The target is a stress-response A/B barrel domain-containing protein from unclassified Acidobacteriota, and the sequence shown may be just one domain of it.

Target sequence: MIQHIVLFTPKADLPAATRQAFAGHVTDTLAASPAISRYTVGRRVDIDAGYQRSAGDKVYEYAAVLEFDDRDRLIAYLNDPTHARLGNAFWEYCESCVVCEVDLSAPLV

Starting binder, an 88-residue miniprotein: MEETVFHIFFKSEKAKNDLLEFLKKNIKSFEILKEEEKFLKFSLPSEDIKDFHNKMVSQKDEKGQSMLDRLHIGANLIEWRKRPKKSQ

Here is the predicted structure of the unmutated complex.
Amino acid sequence: MIQHIVLFTPKADLPAATRQAFAGHVTDTLAASPAISRYTVGRRVDIDAGYQRSAGDKVYEYAAVLEFDDRDRLIAYLNDPTHARLGNAFWEYCESCVVCEVDLSAPLV
Amino acid sequence: MEETVFHIFFKSEKAKNDLLEFLKKNIKSFEILKEEEKFLKFSLPSEDIKDFHNKMVSQKDEKGQSMLDRLHIGANLIEWRKRPKKSQ
């Protein structure tokens, strides 16, 4: 079981209609992708714990967490043309992004 | 002029070298800012990012894997950020 984790920040100057279309593109792609077992997309929660001062400028507005049964499902998603179109939208509309994959089935040690 | 800066932490030196070889072979305008055994920092003009992504996805190896697939498999973390570049 693999999680594909994406933290991202859209451009601050994005017109409202464009930002809405981008958000819809994200959710439509994730909902339509047969390789994804489950997903969540959410906005950043501001917690009064000083985390922003410790992180400096590395603050992301959204997180998407995608779950795949195995590596082959992740590869199928990455090869899907709908993913390629979503990737181009990320490049166009976001100012920053970070991606990692974690294995939920592996022992921590 | 805007550039996109990538910070990529790799699982192996081979995975880093695969991306580096791809950049040298296919990408016209990039700059290596820092290189370590399992780490690469590089930049592209932001206007070139769509072409970069299209090249990353369009060429498949004999297993049907693109360079984009191999990057996601071979990296521990991929970060990119846009920044202004001082030049005309």

The site combined a helical surface, running roughly from target R71 to E92, with the neighboring strand from E95 to E101. The binder set its second and third helices against that surface and paired its fourth strand with the target's strand.

All structures and mutation effects here were inferred from computer predictions of the interface, not measured. Each round mutated the best design so far, called the baseline, and was compared with it.

## Round 1: Q65I

Binder Q65, in a loop, only grazed target I75. With isoleucine there, predicted binding was reduced, and the mutation was dropped. I65 found no steady partner, and hydrogen bonds from binder D69 and H72 to target N79 and E101 disappeared. Those losses may have outweighed new hydrogen bonds elsewhere.

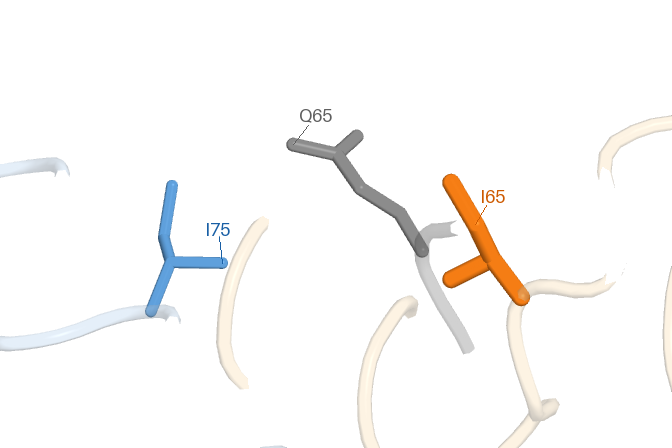
Q65I near target I75, with the old side chain in gray, the new one in orange and target residues in blue. Only one of the repeated predictions is pictured each time, with dashes for its possible hydrogen bonds; a bond that most other predictions lack is treated as absent in the text.

## Round 2: K50F and H72I

Binder K50, in the second helix, formed a salt bridge with target E92. H72, in the third, packed against target L78 and hydrogen-bonded to E101. Together the mutations improved predicted binding and entered the baseline.

F50 lay against target N88, W91 and E92, and I72 against L78 and E101. Nonpolar packing may have been worth more than the polar links it replaced, although neither mutation was tested alone.

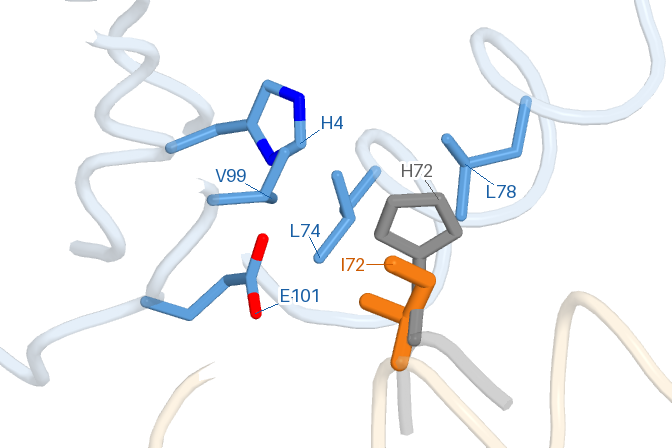
H72I among target H4, L74, L78, V99 and E101.

## Round 3: L77M

Binder L77, on the fourth strand, rested on target V98. Methionine reduced predicted binding and was not kept. It still reached V98, but binder D69 lost its packing on target I75. A more flexible side chain may have seated the strand less firmly.

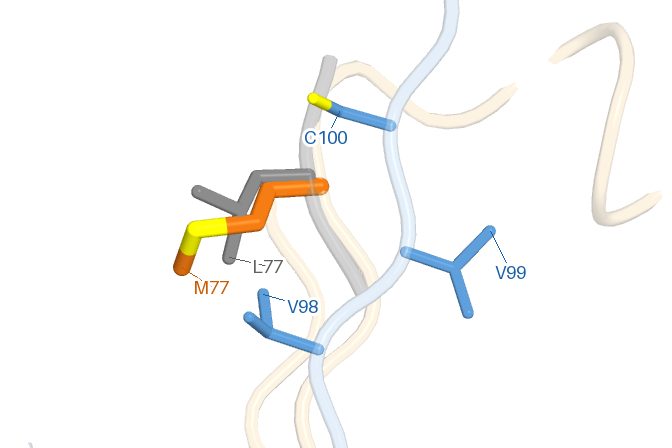
L77M beside target V98, V99 and C100.

## Round 4: I78F

Binder I78 paired with target V99 through backbone hydrogen bonding. Predicted binding was reduced with phenylalanine, so isoleucine stayed. F78 kept the pairing and added packing on V99, which leaves the decline unexplained by contacts. The position may prefer a smaller, beta-branched residue, a shape well suited to strands.

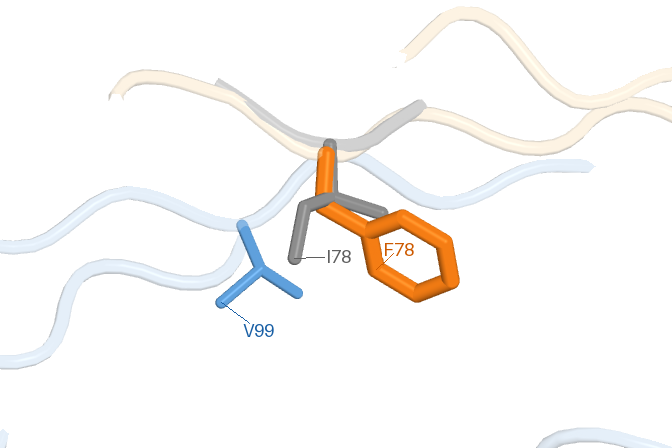
I78F opposite target V99.

## Round 5: D69V

Binder D69, in the third helix, touched target I75 and hydrogen-bonded to N79. Valine improved predicted binding and joined the baseline. It packed against target L78 and N79, while binder H53 gained contacts with target A84 and N88. Burying a charge is costly, so this largely nonpolar patch probably suited valine better, even without the hydrogen bond.

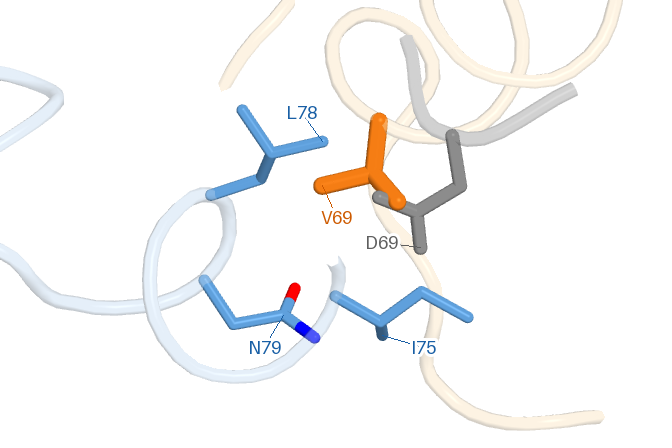
D69V against target I75, L78 and N79.

## Round 6: N54D and R81T

Binder N54, in the second helix, brushed target N88. R81, on the fourth strand, packed on target S96 and hydrogen-bonded to Y60, but sat near the similarly charged K58. The pair left predicted binding essentially unchanged and was not adopted.

D54 made no lasting contact, and T81 kept only the packing on S96. Relief from repulsion may have offset the lost hydrogen bond.

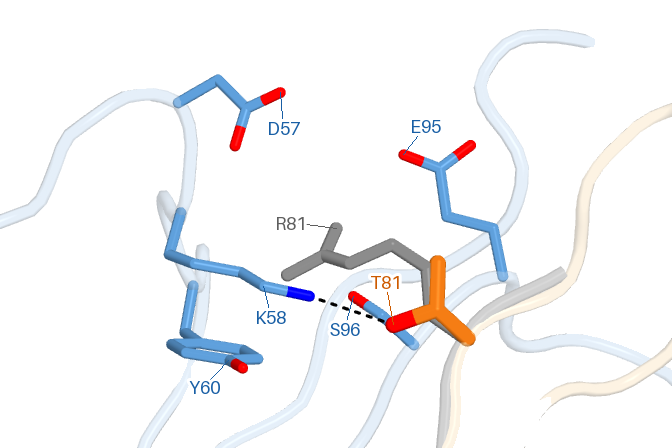
R81T near target D57, K58, Y60, E95 and S96.

## Round 7: I72V

Binder I72 leaned on target L78. Shortening it to valine made no real difference to predicted binding, and the baseline stood. V72 still reached L78, suggesting that isoleucine's extra carbon contributed little.

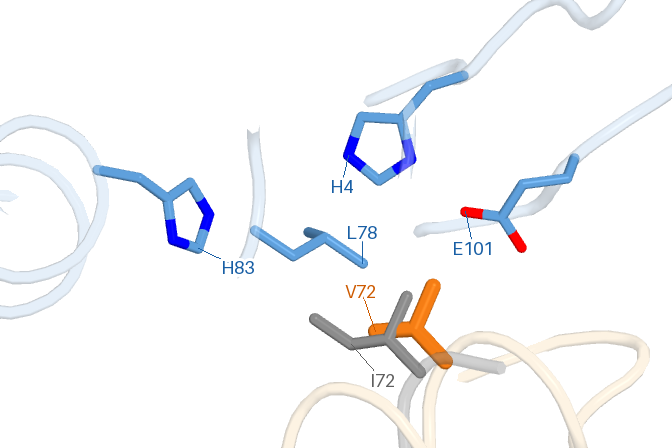
I72V with target H4, L78, H83 and E101.

## Round 8: F50Y

In the current baseline, binder F50 packed against target N88 and E92. Predicted binding was unchanged with tyrosine, so phenylalanine remained. The new ring touched the same residues, and its hydroxyl gained no hydrogen bond to the target.

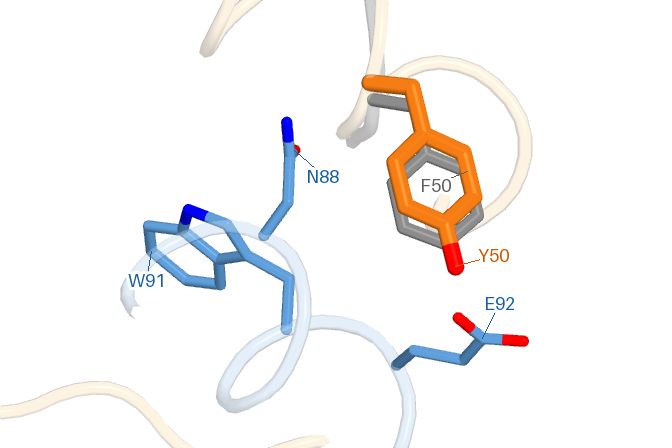
F50Y beside target N88, W91 and E92.

## Round 9: W80K

Binder W80, on the fourth strand, nestled against target F90, W91, C94, S96 and C97, and paired with the backbone of C97. Lysine sharply reduced predicted binding and was rejected. The variant could not be placed reliably on the target. A slender, charged side chain was probably a poor substitute for a broad ring in this mostly hydrophobic pocket.

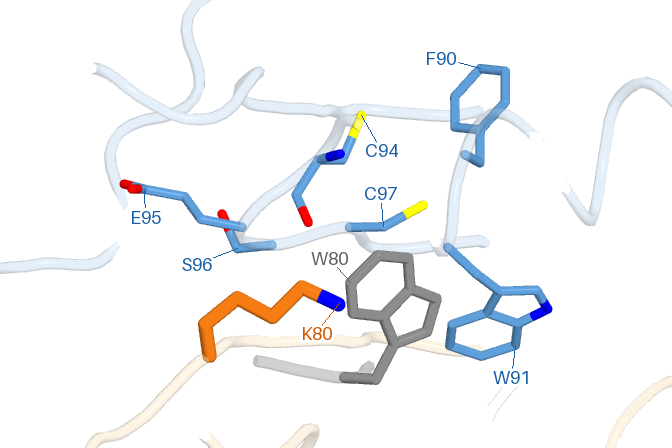
W80K laid onto the earlier design's pose, with target F90, W91 and C94 to C97.

## Round 10: L68T and W80V

Binder L68, in the third helix, made only glancing contact with target H83, while W80 filled the pocket beside target F90 and W91. This combination reduced predicted binding and was discarded.

T68 remained marginal. V80 kept the backbone pairing and packed on target W91 and C97, but no longer reached F90, C94 or S96. An underfilled pocket was the likely cause, though L68T may have contributed.

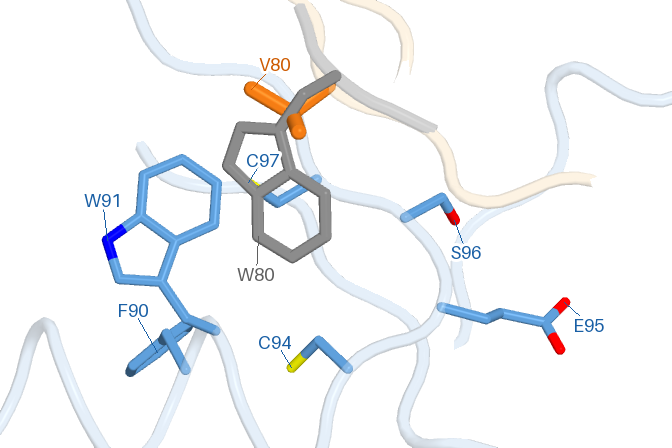
W80V facing target F90, W91 and C94 to C97.

## Round 11: I72H and W80F

Binder I72 touched target L78, and W80 occupied the pocket between the target's helix and strand. With both replaced, predicted binding held about level, and the baseline was retained.

H72 still packed on L78. F80 lost target F90 but preserved tryptophan's other contacts, so another aromatic ring seemed adequate. The tolerance of histidine also hinted that K50F mattered more in round 2, though the accompanying mutation prevented a clean test.

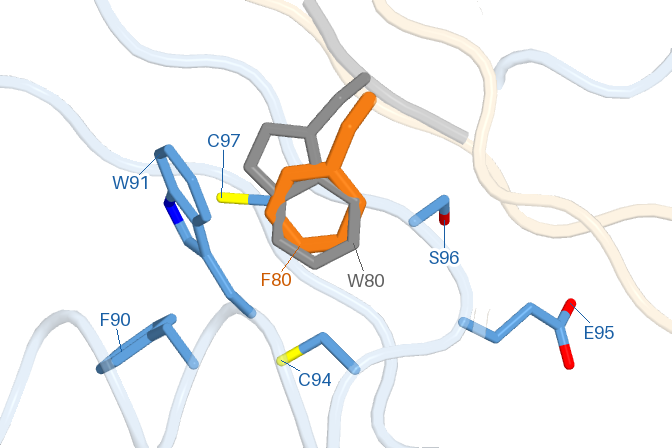
W80F facing target F90, W91 and C94 to C97.

## Round 12: I78V

Binder I78 met target V99 through its backbone. Valine left predicted binding unchanged and was not carried forward. The pairing persisted, consistent with a preference for the compact, beta-branched shape that valine and isoleucine share and phenylalanine lacks.

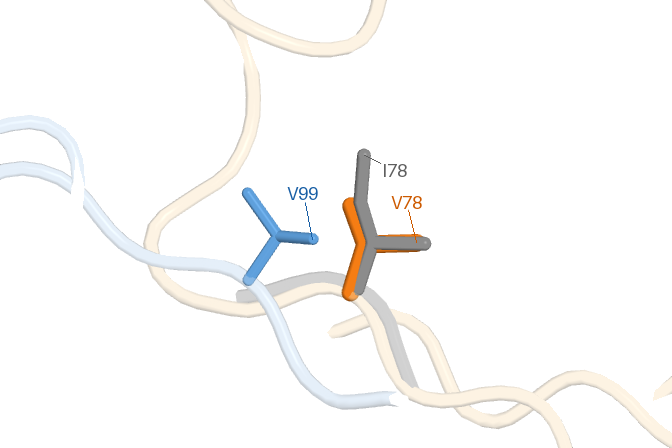
I78V opposite target V99.

## Round 13: I73Y

Binder I73, in the third helix, packed against target I75. Predicted binding was reduced by tyrosine, which was set aside. Y73 kept that contact, packed on target R71 and hydrogen-bonded to its backbone. However, binder H53 lost packing on target N88, as did binder K82 on target K11. The larger ring may have shifted the binder at the expense of distant contacts.

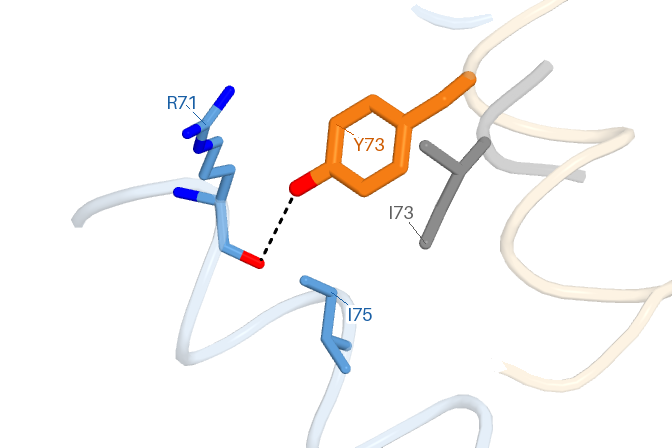
I73Y beside target R71 and I75.

## Round 14: Q65I

Binder Q65 still skimmed target I75, now in a baseline carrying K50F, D69V and H72I. Here isoleucine improved predicted binding and was kept.

I65 itself touched target I75 and N79 only lightly, but the backbones of binder G64 and S66 gained hydrogen bonds to N79, and binder V69 packed on I75. The mutation probably helped by settling the loop. The side chains whose hydrogen bonds it disrupted in round 1 had since been replaced, which may explain the reversal.

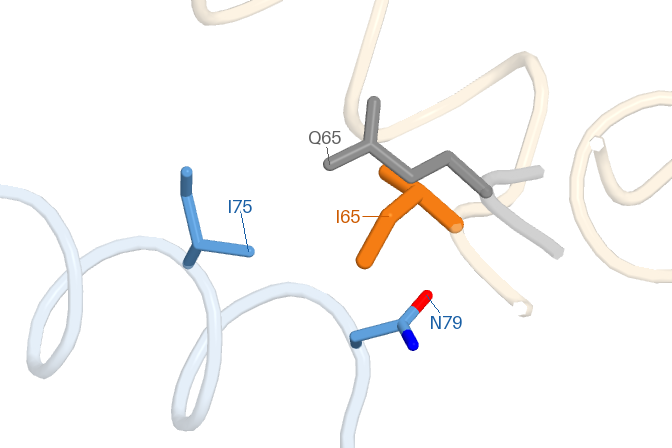
Q65I near target I75 and N79.

## Round 15: I49V and A75G

Binder I49, in the second helix, packed on target W91, and the binder's loop residue A75 grazed target E101. Trimming both reduced predicted binding, so neither mutation was retained.

V49 still met W91, whereas G75 had no consistent contact. Thinner packing or a looser loop could have been responsible, but the effects were not separated.

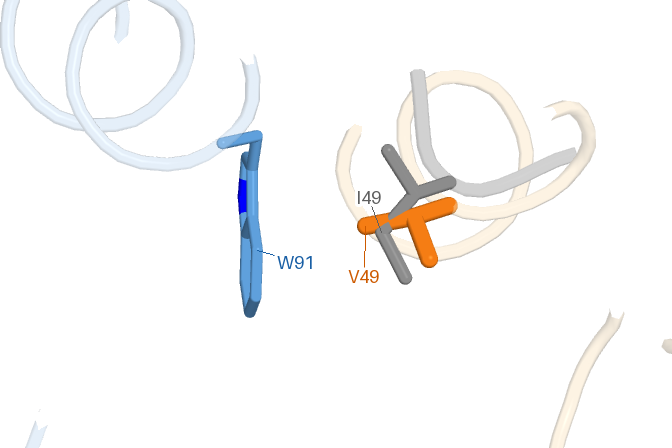
I49V against target W91.

## Round 16: I65R and L68D

Binder I65 lightly touched target I75 and N79, and binder L68 brushed target H83. Predicted binding was reduced for the double mutant, which was dropped.

R65 grazed only I75, and D68 stayed at the fringe of H83. The loop's backbone hydrogen bonds to N79 vanished, along with binder V69's packing on I75, suggesting that the loop had been displaced.

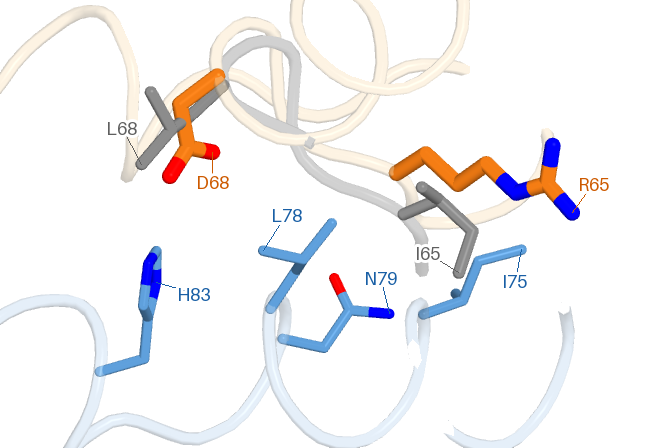
I65R and L68D near target I75, L78, N79 and H83.

## Round 17: I65R

Binder I65, at the edge of target I75 and N79, was now mutated alone. Arginine reduced predicted binding, and isoleucine stayed.

R65 lay close to target R71, another positive charge. Binder S66 lost its hydrogen bond to N79, and binder V69 and I73 both came off I75. Arginine thus sufficed for a decline without L68D, perhaps through repulsion and a disturbed loop.

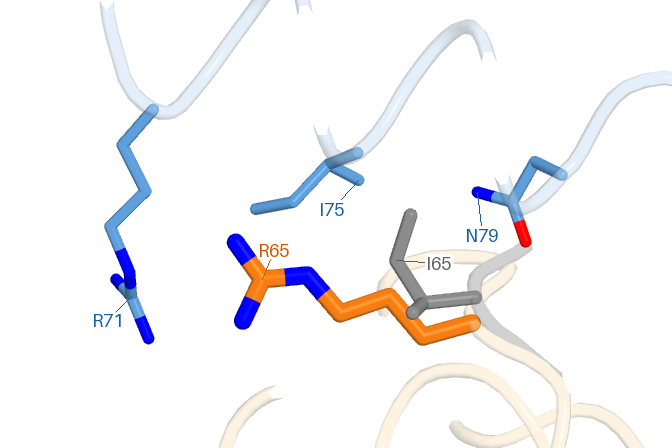
I65R near target R71, I75 and N79.

## Round 18: I65K and E79Y

Binder I65 bordered target I75 and N79, while binder E79, on the fourth strand, packed on target V98. These mutations greatly reduced predicted binding and were rejected.

K65 scarcely touched I75, and the loop again lost its hydrogen bonds to N79. Y79 packed on target Y60 and V98, but binder R81 no longer hydrogen-bonded to Y60. Lysine may have acted like arginine, with tyrosine adding a further cost, though neither was tried alone.

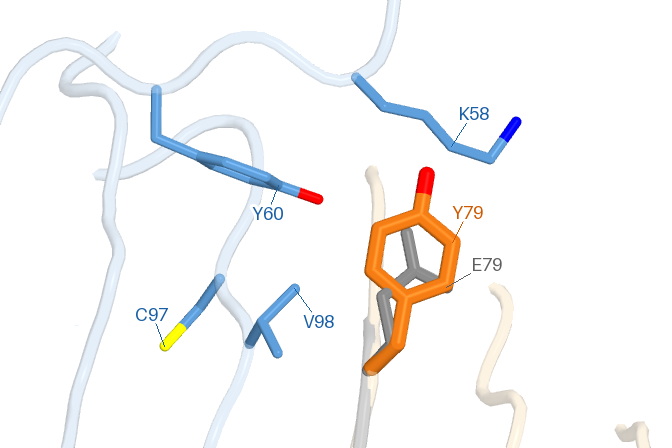
E79Y among target K58, Y60, C97 and V98.

## Round 19: K82V

Binder K82, on the fourth strand, hydrogen-bonded to the backbones of target W91 and C94 and paired with that of E95. It also lay against target K11, despite their like charges. Predicted binding was about the same with valine, and lysine was kept.

V82 preserved the pairing and packed on E95. Removing the repulsion may have balanced the lost side-chain hydrogen bonds.

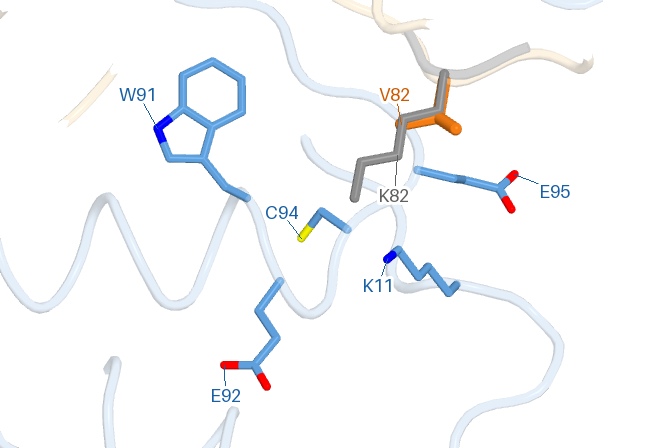
K82V near target K11, W91, E92, C94 and E95.

## The resulting design

The best design came from round 14 and carried K50F, Q65I, D69V and H72I. Its interface was modelled with confidence, and its predicted binding was greatly improved over the start.

Final sequence: MEETVFHIFFKSEKAKNDLLEFLKKNIKSFEILKEEEKFLKFSLPSEDIFDFHNKMVSQKDEKGISMLVRLIIGANLIEWRKRPKKSQ

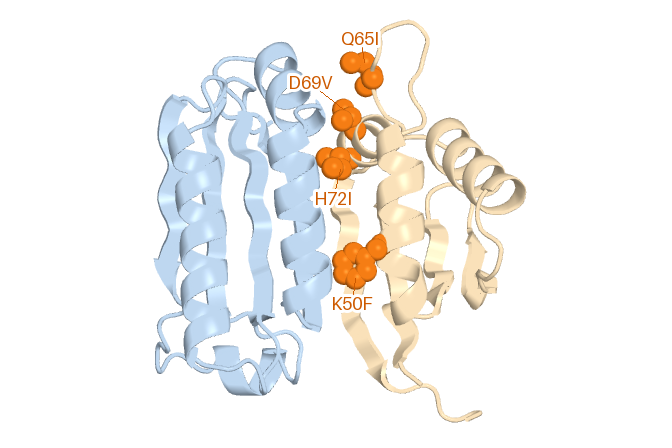
The final complex, with the target in pale blue, the binder in pale orange and the mutated side chains as orange spheres.

## What this target wants

The predictions favored a large aromatic residue at binder position 80, filling the pocket by target F90, W91 and C97, on a strand paired with the backbones of target E95, C97 and V99. Leucine suited binder position 77, and isoleucine or valine suited 78. Binder F6, I49 and H53 surrounded target W91, with either phenylalanine or tyrosine at 50 serving nearby.

Along target I75, L78 and N79, the predictions favored compact nonpolar side chains: valine at binder position 69, isoleucine at 73 and, once the other retained mutations were present, isoleucine at 65. Binder positions 72, 81 and 82 appeared more forgiving.

The predictions argued against a charged or small residue at binder position 80, a positive charge at 65, and bulky rings at 73 or 78, even where those rings added contacts.